The target is a bacterial protein containing a flavin reductase-like domain. Its site combines a helical surface, rich in charged side chains, with a neighbouring strand and loops.

Target sequence: MFKKVNIKEVNFNPFTEINDRWMLITPTVEKVNPMTASWGGFGILWHKNVVYTFIRPTRYTFELMEKTEYFTLSFFDEEYRDVLNYCGTKSGHDIDKVKETGLSVVKDDNFIYFEEAEAVYCCKKLCFADLNPSNFLEDEIETFYPKKDYHRMYIGEIVHLIKKIV

Starting sequence of the 71-residue minibinder: QIYYNFEGFGGRMTVASIADEFYENYSDALTPEERAELEAIKEEGDDPDALFALLKRIRKAALARRRRRRQ

A model of the two together, with the target as the first chain:
Amino acid sequence: MFKKVNIKEVNFNPFTEINDRWMLITPTVEKVNPMTASWGGFGILWHKNVVYTFIRPTRYTFELMEKTEYFTLSFFDEEYRDVLNYCGTKSGHDIDKVKETGLSVVKDDNFIYFEEAEAVYCCKKLCFADLNPSNFLEDEIETFYPKKDYHRMYIGEIVHLIKKIV
Amino acid sequence: QIYYNFEGFGGRMTVASIADEFYENYSDALTPEERAELEAIKEEGDDPDALFALLKRIRKAALARRRRRRQ
Repeated sequence: MFKKVNIKEVNFNPFTEINDRWMLITPTVEKVNPMTASWGGFGILWHKNVVYTFIRPTRYTFELMEKTEYFTLSFFDEEYRDVLNYCGTKSGHDIDKVKETGLSVVKDDNFIYFEEAEAVYCCKKLCFADLNPSNFLEDEIETFYPKKDYHRMYIGEIVHLIKKIV
Repeated sequence: QIYYNFEGFGGRMTVASIADEFYENYSDALTPEERAELEAIKEEGDDPDALFALLKRIRKAALARRRRRRQ
């Protein structure tokens, strides 16, 4: 059971939560497909609480993200770390990640997430922008794009933050 | 070796490293038989599909054991 919480009252450090704990990105589409991510951001833009979510156009999740207005970012306790490992090593194009992990899908209004999650950021897409290599100011940055598949950044409004009730 | 296909994770993981991480997370709730299964799959070293199938099964059983202890 989840409840809505005030985002300004939670203790959330994106530098450890995203980089070390990781998250699942789940677009709201008919085929439920979580993707593990360890890059991203949280902030304030246009007087809204926002997320910055990066997806390469070569990923299956990119196709799904393009089809929807809504997505979730889900965070898990360490007991589900193997699930994040799985979702980060497999493409959902040819497999059913939900079946293969045993995640319990929750469909909640415009959002899809998982009962096993500890916290869920329920997001609505606001804007996107493509990283432009002519704007890279360090040569090393290009080394992350050997296929020239520069990230699209999706900026999403955090509509709700929900957390698991004990 | 297991190669990650998502954004931002810059390393390779092995069957052994994922199994060790799982053991650390669940050591309080594993049976001796489940520990032996984790060690055996580490020795084979190169079957990620078998690893993840094993972890799914053991996770379900271990979480059930933790729930019983909390009651």

The binder's N-terminal loop lies against target residues including W22, S38 and R56, while its helices 1 and 3 meet the region from target E78 to T101. All structures and binding outcomes here are computational predictions, and none comes from an assay. Each round mutates the reference, meaning the best design so far, and only an improvement replaces it.

Problem 1. Binder loop residue E7 forms salt bridges with target R56 and R59 and hydrogen-bonds to S38 and H151. Classify the E7T variant as affinity-enhancing, affinity-reducing or neutral in the prediction.

Solution. Strongly affinity-reducing, as modelled. The variant cannot be placed on the target with confidence. Threonine is short and uncharged, so it probably fails to satisfy the two arginines.

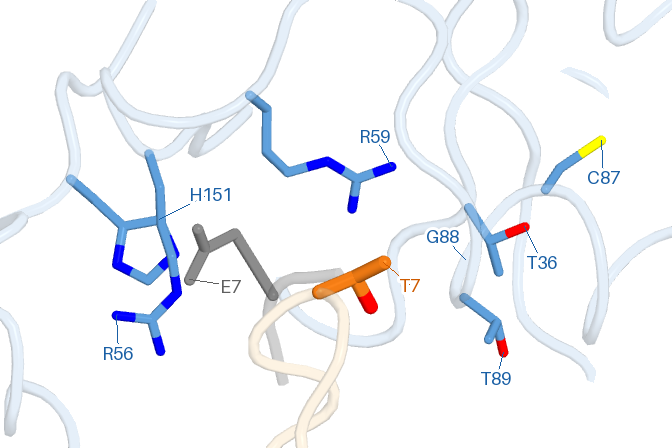
E7T is shown near target R56, R59 and H151, with the old side chain in gray, the new one in orange and target residues in blue. In every panel, a dashed line is a polar contact in that particular model; only those that persist from model to model count as bonds in the text.

Problem 2. The backbone of G8, in the binder loop, hydrogen-bonds to target S38 and W39. Characterise the effect of G8T on binding.

Solution. Unfavourable: predicted binding suffers. No reliable bound arrangement emerges. Glycine may allow a backbone shape or close approach that the branched threonine cannot match.

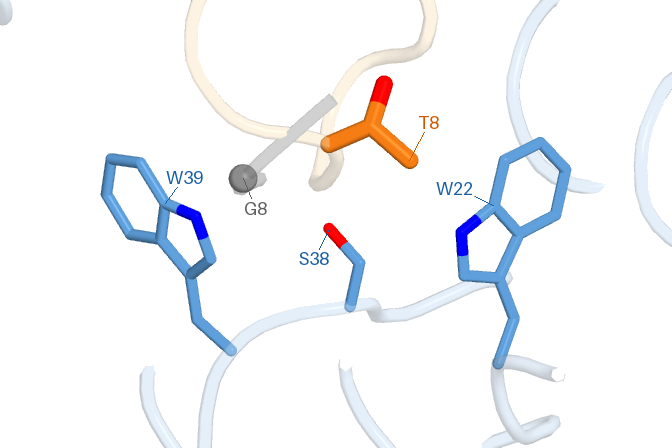
G8T is shown with target W22, S38 and W39.

Problem 3. L55, in binder helix 3, rests against target D82. What happens to binding in the L55P variant?

Solution. It is predicted to go down, and the binder's placement becomes uncertain. Proline lacks the backbone NH needed for a helical hydrogen bond, so it may distort helix 3.

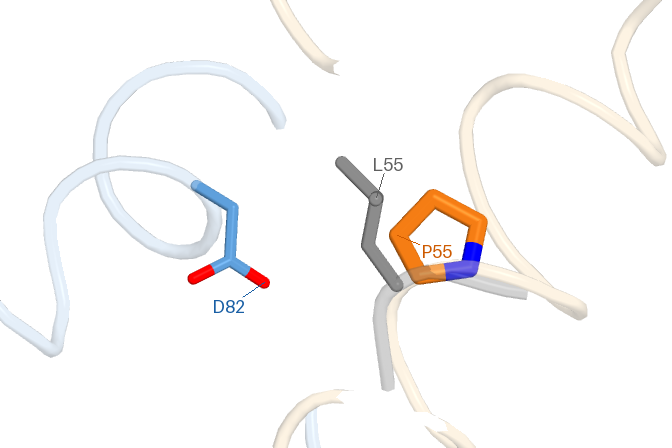
L55P is shown beside target D82, with the variant laid onto the earlier design's pose.

Problem 4. Binder loop residue F9 lies against target W22 and makes a backbone hydrogen bond to S38. Does F9I compromise binding relative to the reference?

Solution. No, it is a predicted improvement, and F9I is carried forward. I9 still meets target W22, although the S38 bond disappears and binder N25 stops packing against target E78. A compact aliphatic group may suit the tryptophan better, but the contacts alone do not explain the gain.

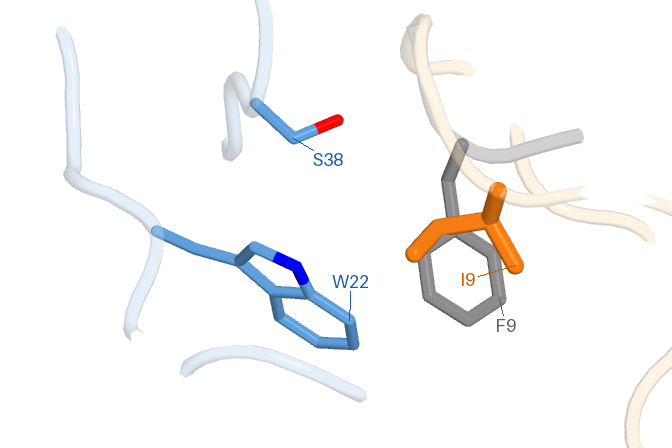
F9I is shown with target W22 and S38.

Problem 5. K56, in binder helix 3, hydrogen-bonds to the backbone of target K99 and lies along E100 and T101. Where does the K56P variant stand relative to the reference?

Solution. Behind it in predicted binding. P56 only grazes target D82, E100 and T101. Proline has neither lysine's reach nor its amino group, which plausibly accounts for the lost hydrogen bond.

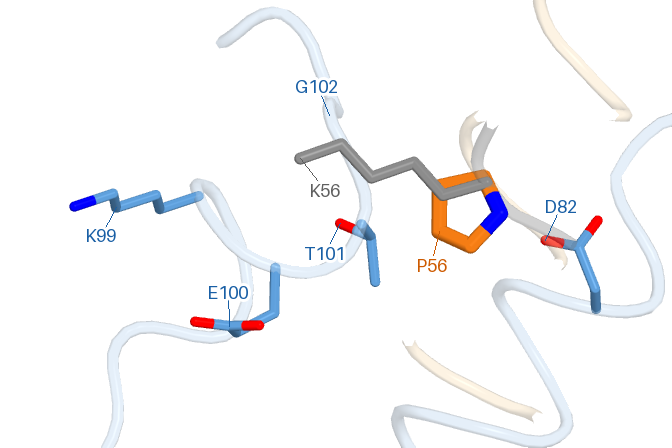
K56P is shown with target D82 and K99 to G102.

Problem 6. In the binder loop, Y4 hydrogen-bonds to target N85 and touches T89, while E7 pairs with target R56 and R59. With Y4H and E7T together, does the binder become less sticky?

Solution. Yes, it is predicted to be far less sticky, and no dependable complex is found. E7T alone is very costly in round 1 and could explain this result, leaving the effect of Y4H unknown.

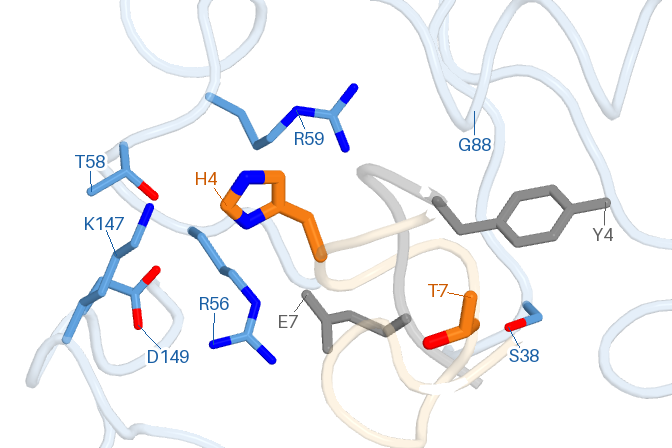
Y4H and E7T are shown with target residues including S38, R56, R59 and G88.

Problem 7. Binder L55 contacts target D82 from helix 3. Classify L55N as affinity-enhancing, affinity-reducing or neutral.

Solution. Strongly affinity-reducing in the prediction. N55 still touches target D82. Elsewhere, binder Y4 loses its bond to target N85 and its contact with T89, while binder F52 gains contact with target K90. Since proline also fares poorly here, leucine's hydrophobic bulk and preference for helices may help seat the binder.

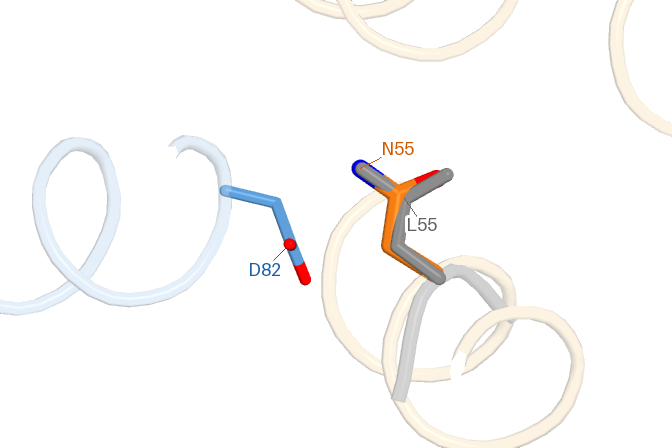
L55N is shown beside target D82.

Problem 8. The backbone of binder loop residue N5 hydrogen-bonds to target R59 and G88. The binder's own R59, in helix 3, pairs with target D82, touches Y80 and bonds to the T101 backbone. Characterise the joint effect of N5Q and R59V.

Solution. Very unfavourable: computed binding suffers greatly. The binder adopts a different pose, with Q5 making no lasting contact and V59 meeting target E142 and T143. Losing the arginine's salt bridge is a plausible cause, but the two mutations cannot be separated.

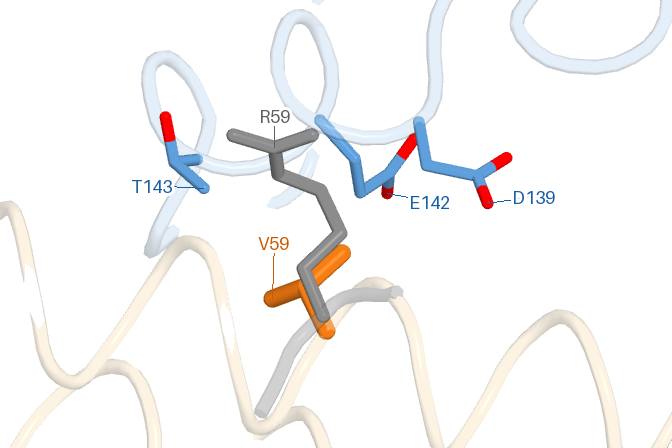
R59V is shown with target D139, E142 and T143, with the old binder laid onto the new pose.

Problem 9. In the binder loop, E7 pairs with target R56 and R59 and touches W39 and H151, while M13 has no consistent target partner. What happens to binding with E7D and M13R?

Solution. It is predicted to go up, and both mutations join the reference. D7 keeps the salt bridge to target R56, lacks the one to R59 in this model, and hydrogen-bonds to H151. R13 brushes target W22 and N85, and binder N25 again packs against target E78. The shorter acid may fit better, but neither mutation can be credited alone.

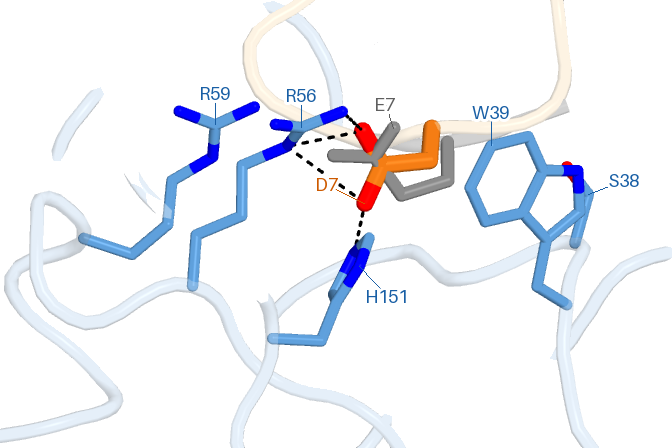
E7D is shown with target S38, W39, R56, R59 and H151.

Problem 10. Binder loop residue F6 nestles among target W22, T36, A37, S38 and G88, while its neighbour D7 bonds to target S38, R56 and H151. Do F6S and D7L together compromise binding?

Solution. Yes, they are predicted to compromise it. S6 only skims target T36 to S38, L7 touches just S38, and binder N5 loses its bonds to target R59 and T89. The loss of aromatic bulk, of negative charge or of both probably loosens the loop.

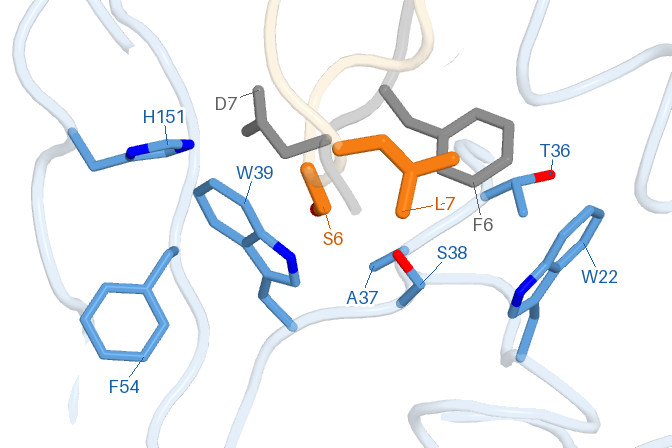
F6S and D7L are shown with target residues including W22, T36 to W39 and H151.

Problem 11. In the current reference, K56 of helix 3 still bonds to the backbone of target K99 and touches E100 and T101. Where does K56P stand on this background?

Solution. Behind the reference in modelled binding. P56 retains only a contact with target T101, so the missing hydrogen bond and reduced packing may again be responsible.

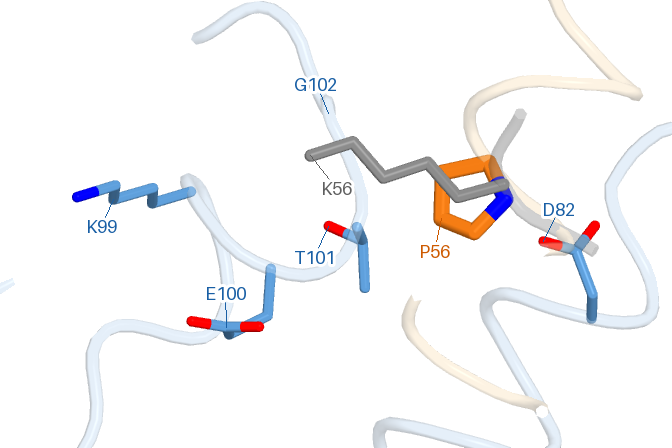
K56P is shown near target D82 and K99 to G102.

Problem 12. Y26, in binder helix 1, rests on target E79 and hydrogen-bonds to its backbone. With Y26H, does the binder become less sticky?

Solution. No, it is predicted to become stickier, and Y26H is kept. H26 makes the same kinds of contact with target E79. The smaller polar ring may fit more comfortably, though the contacts reveal no clear reason for the gain.

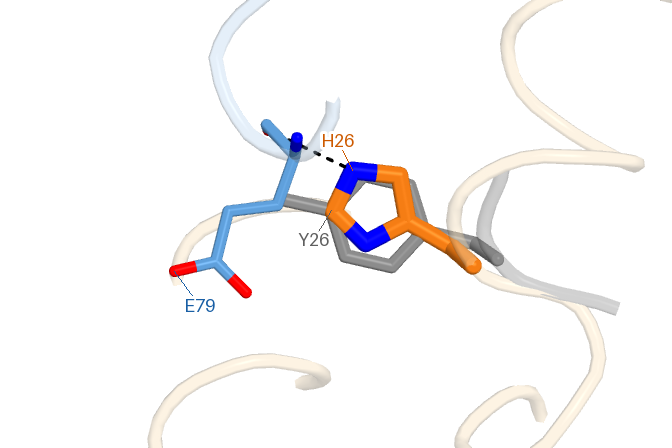
Y26H is shown beside target E79.

Problem 13. Binder loop residue I9 touches target W22, while N25 in binder helix 1 lies against target E78 and bonds to its backbone. Classify the variant with I9T and N25D as affinity-enhancing, affinity-reducing or neutral.

Solution. Strongly affinity-reducing, as computed. Both residues still touch their partners, but D25 puts a negative charge beside target E78, and binder N5 loses its bond to target T89. Charge repulsion is a likely contributor, although the more polar T9 may also suit target W22 poorly.

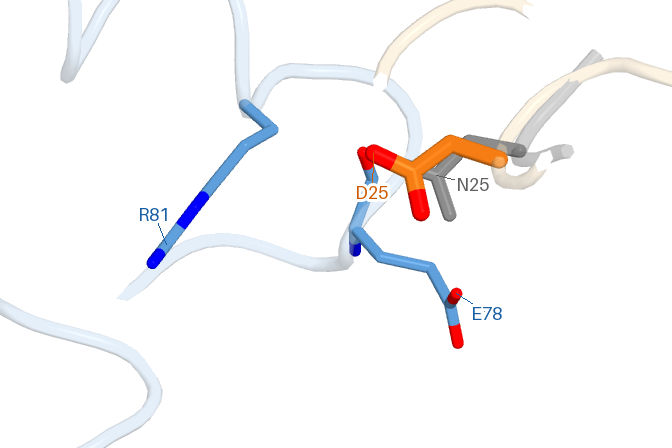
N25D is shown with target E78 and R81.

Problem 14. With H26 now in the reference, binder K56 still reaches from helix 3 to target K99, E100 and T101. Characterise the effect of K56P here.

Solution. Neutral: predicted binding is about the same, and the reference keeps K56. P56 touches only target T101, just as in round 11, so the contacts do not explain the different outcome. The cost of this mutation may depend on the surrounding sequence.

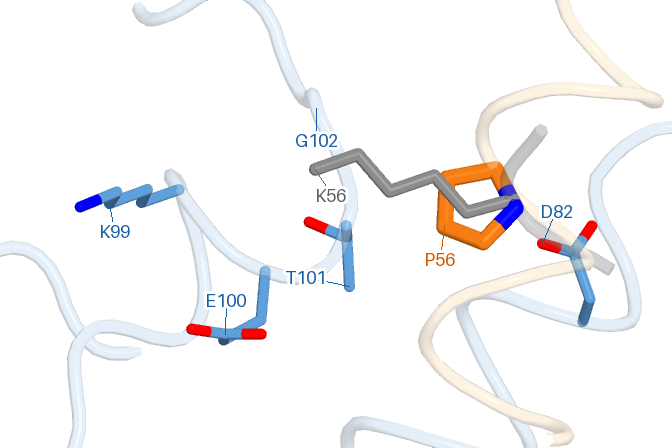
K56P is shown alongside target D82 and K99 to G102.

Problem 15. R66, in binder helix 3, forms a salt bridge with target E79. What happens to binding in the R66H variant?

Solution. It is expected to go down. H66 has no persistent contact with the target. Histidine is shorter than arginine and mostly uncharged at neutral pH, so it probably cannot sustain the ion pair.

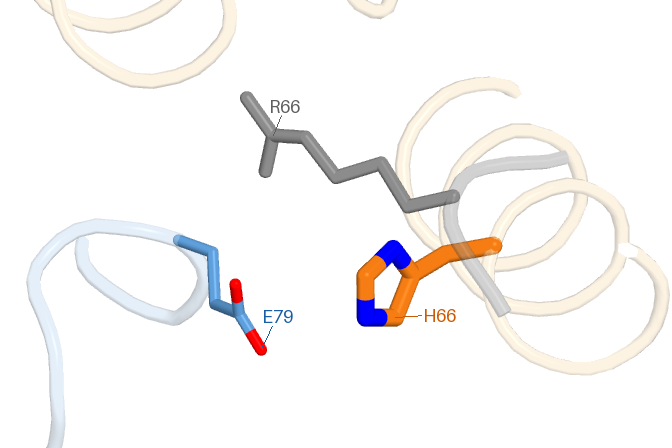
R66H is shown beside target E79.

Problem 16. Binder loop residue D7 now pairs with both target R56 and R59, and F22 in binder helix 1 lies against target D82. Do D7E and F22H together compromise binding?

Solution. Yes, predicted binding is weaker. E7 keeps a salt bridge only to target R59, and H22 has no stable target contact. Binder N5 and F6 lose contacts, while binder G8 and H26 gain some. The longer acid may shift the loop, or histidine may fail to replace phenylalanine's packing; this round cannot distinguish the two.

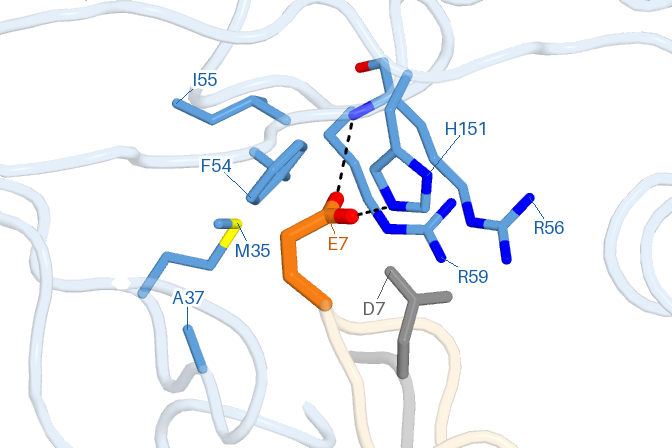
D7E is shown with target residues including A37, R56, R59 and H151.

Problem 17. Binder F22 meets target D82 from helix 1, while binder K60 in helix 3 only brushes target G102. Where does the variant with F22L and K60F stand relative to the reference?

Solution. Far behind in predicted binding, with no trustworthy bound pose. Removing the ring at position 22 could weaken packing, and exchanging a charge for a large hydrophobic group at 60 could also matter. Neither mutation is tested alone.

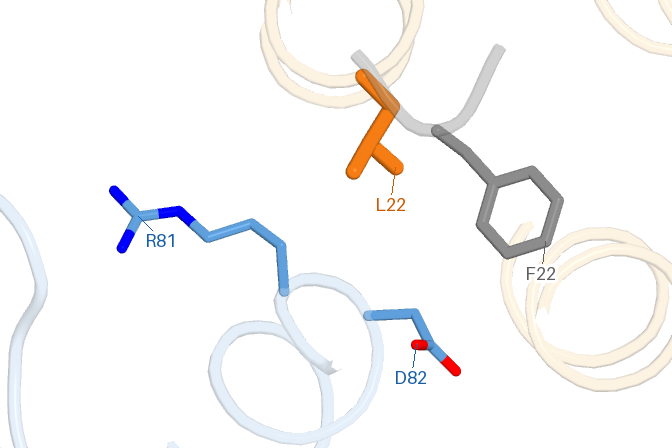
F22L is shown with target R81 and D82.

Problem 18. Binder loop residue N5 hydrogen-bonds to target R59, G88 and T89, and F22 in binder helix 1 touches target D82. With N5Y and F22H, does the binder become less sticky?

Solution. Yes, less sticky in the prediction. Neither new residue holds a target contact. Nearby interactions also shift, with binder H26 moving its hydrogen bond from the backbone of target E79 to that of E78. Tyrosine may be too bulky for the loop's close fit, though F22H may share the blame.

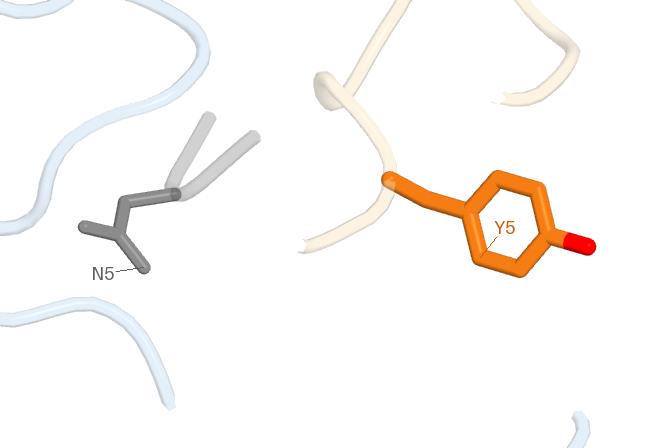
N5Y is shown with the old binder laid onto the new pose, and no target residue is near enough to be drawn.

Problem 19. Binder R59, in helix 3, forms a salt bridge with target D82, lies against Y80 and bonds to the T101 backbone. Classify R59Y as affinity-enhancing, affinity-reducing or neutral.

Solution. Strongly affinity-reducing, as modelled, and the binder has no well-defined position on the target. Tyrosine offers bulk but no positive charge. Together with the valine variant in round 8, this suggests that the position needs arginine's charge and reach.

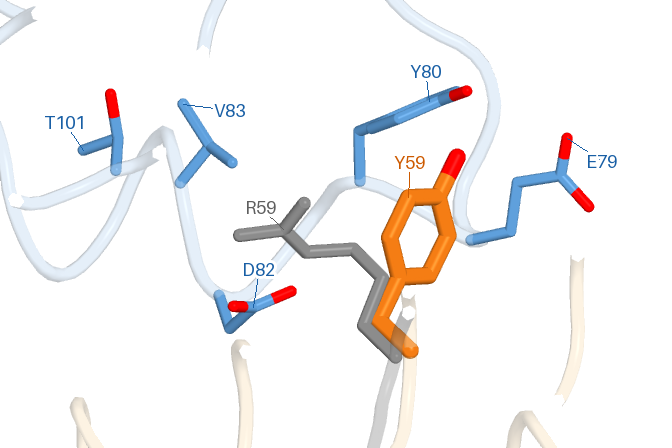
R59Y is shown with target E79, Y80, D82, V83 and T101, with the variant laid onto the earlier design's pose.

The best design overall is the reference from round 12, which carries E7D, F9I, M13R and Y26H. It is predicted to bind far better than the starting design, and its interface is modelled with confidence.

Final sequence: QIYYNFDGIGGRRTVASIADEFYENHSDALTPEERAELEAIKEEGDDPDALFALLKRIRKAALARRRRRRQ

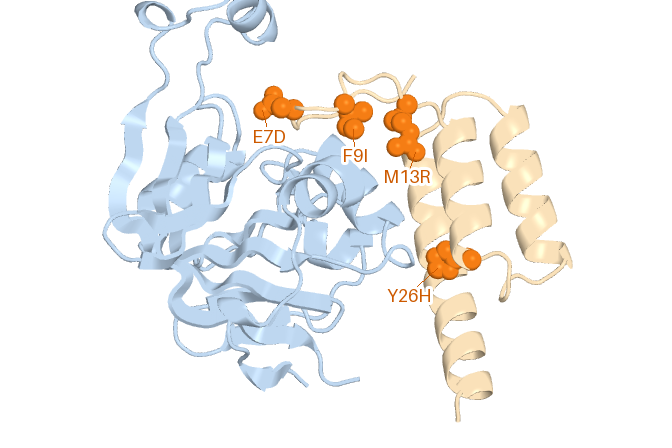
The whole final complex is shown with the target in pale blue, the binder in pale orange and the side chains that differ from the start as orange spheres.

The predictions favour a binder that matches two oppositely charged parts of this target. In the binder loop, position 7 needs an acid facing target R56, R59 and H151, with aspartate favoured in combination with binder R13. Around it, the preferred loop has glycine at 8 and a hydrophobic isoleucine at 9 against target W22. It also retains the hydrogen-bonding Y4 and N5 and the aromatic F6, although these are only mutated alongside other positions.

On the binder's helices, the predictions favour arginines at 59 and 66 to pair with target D82 and E79, leucine at 55, and histidine at 26 against target E79. Paired mutations give more tentative support to phenylalanine at 22 and a neutral hydrogen-bonding residue at 25.

The changes to avoid in the binder are removing those complementary charges, putting threonine in place of G8, making position 55 polar and, probably, placing an acid beside target E78. Proline in helix 3 also brings no predicted benefit: it is unfavourable at 55 and at best neutral at 56.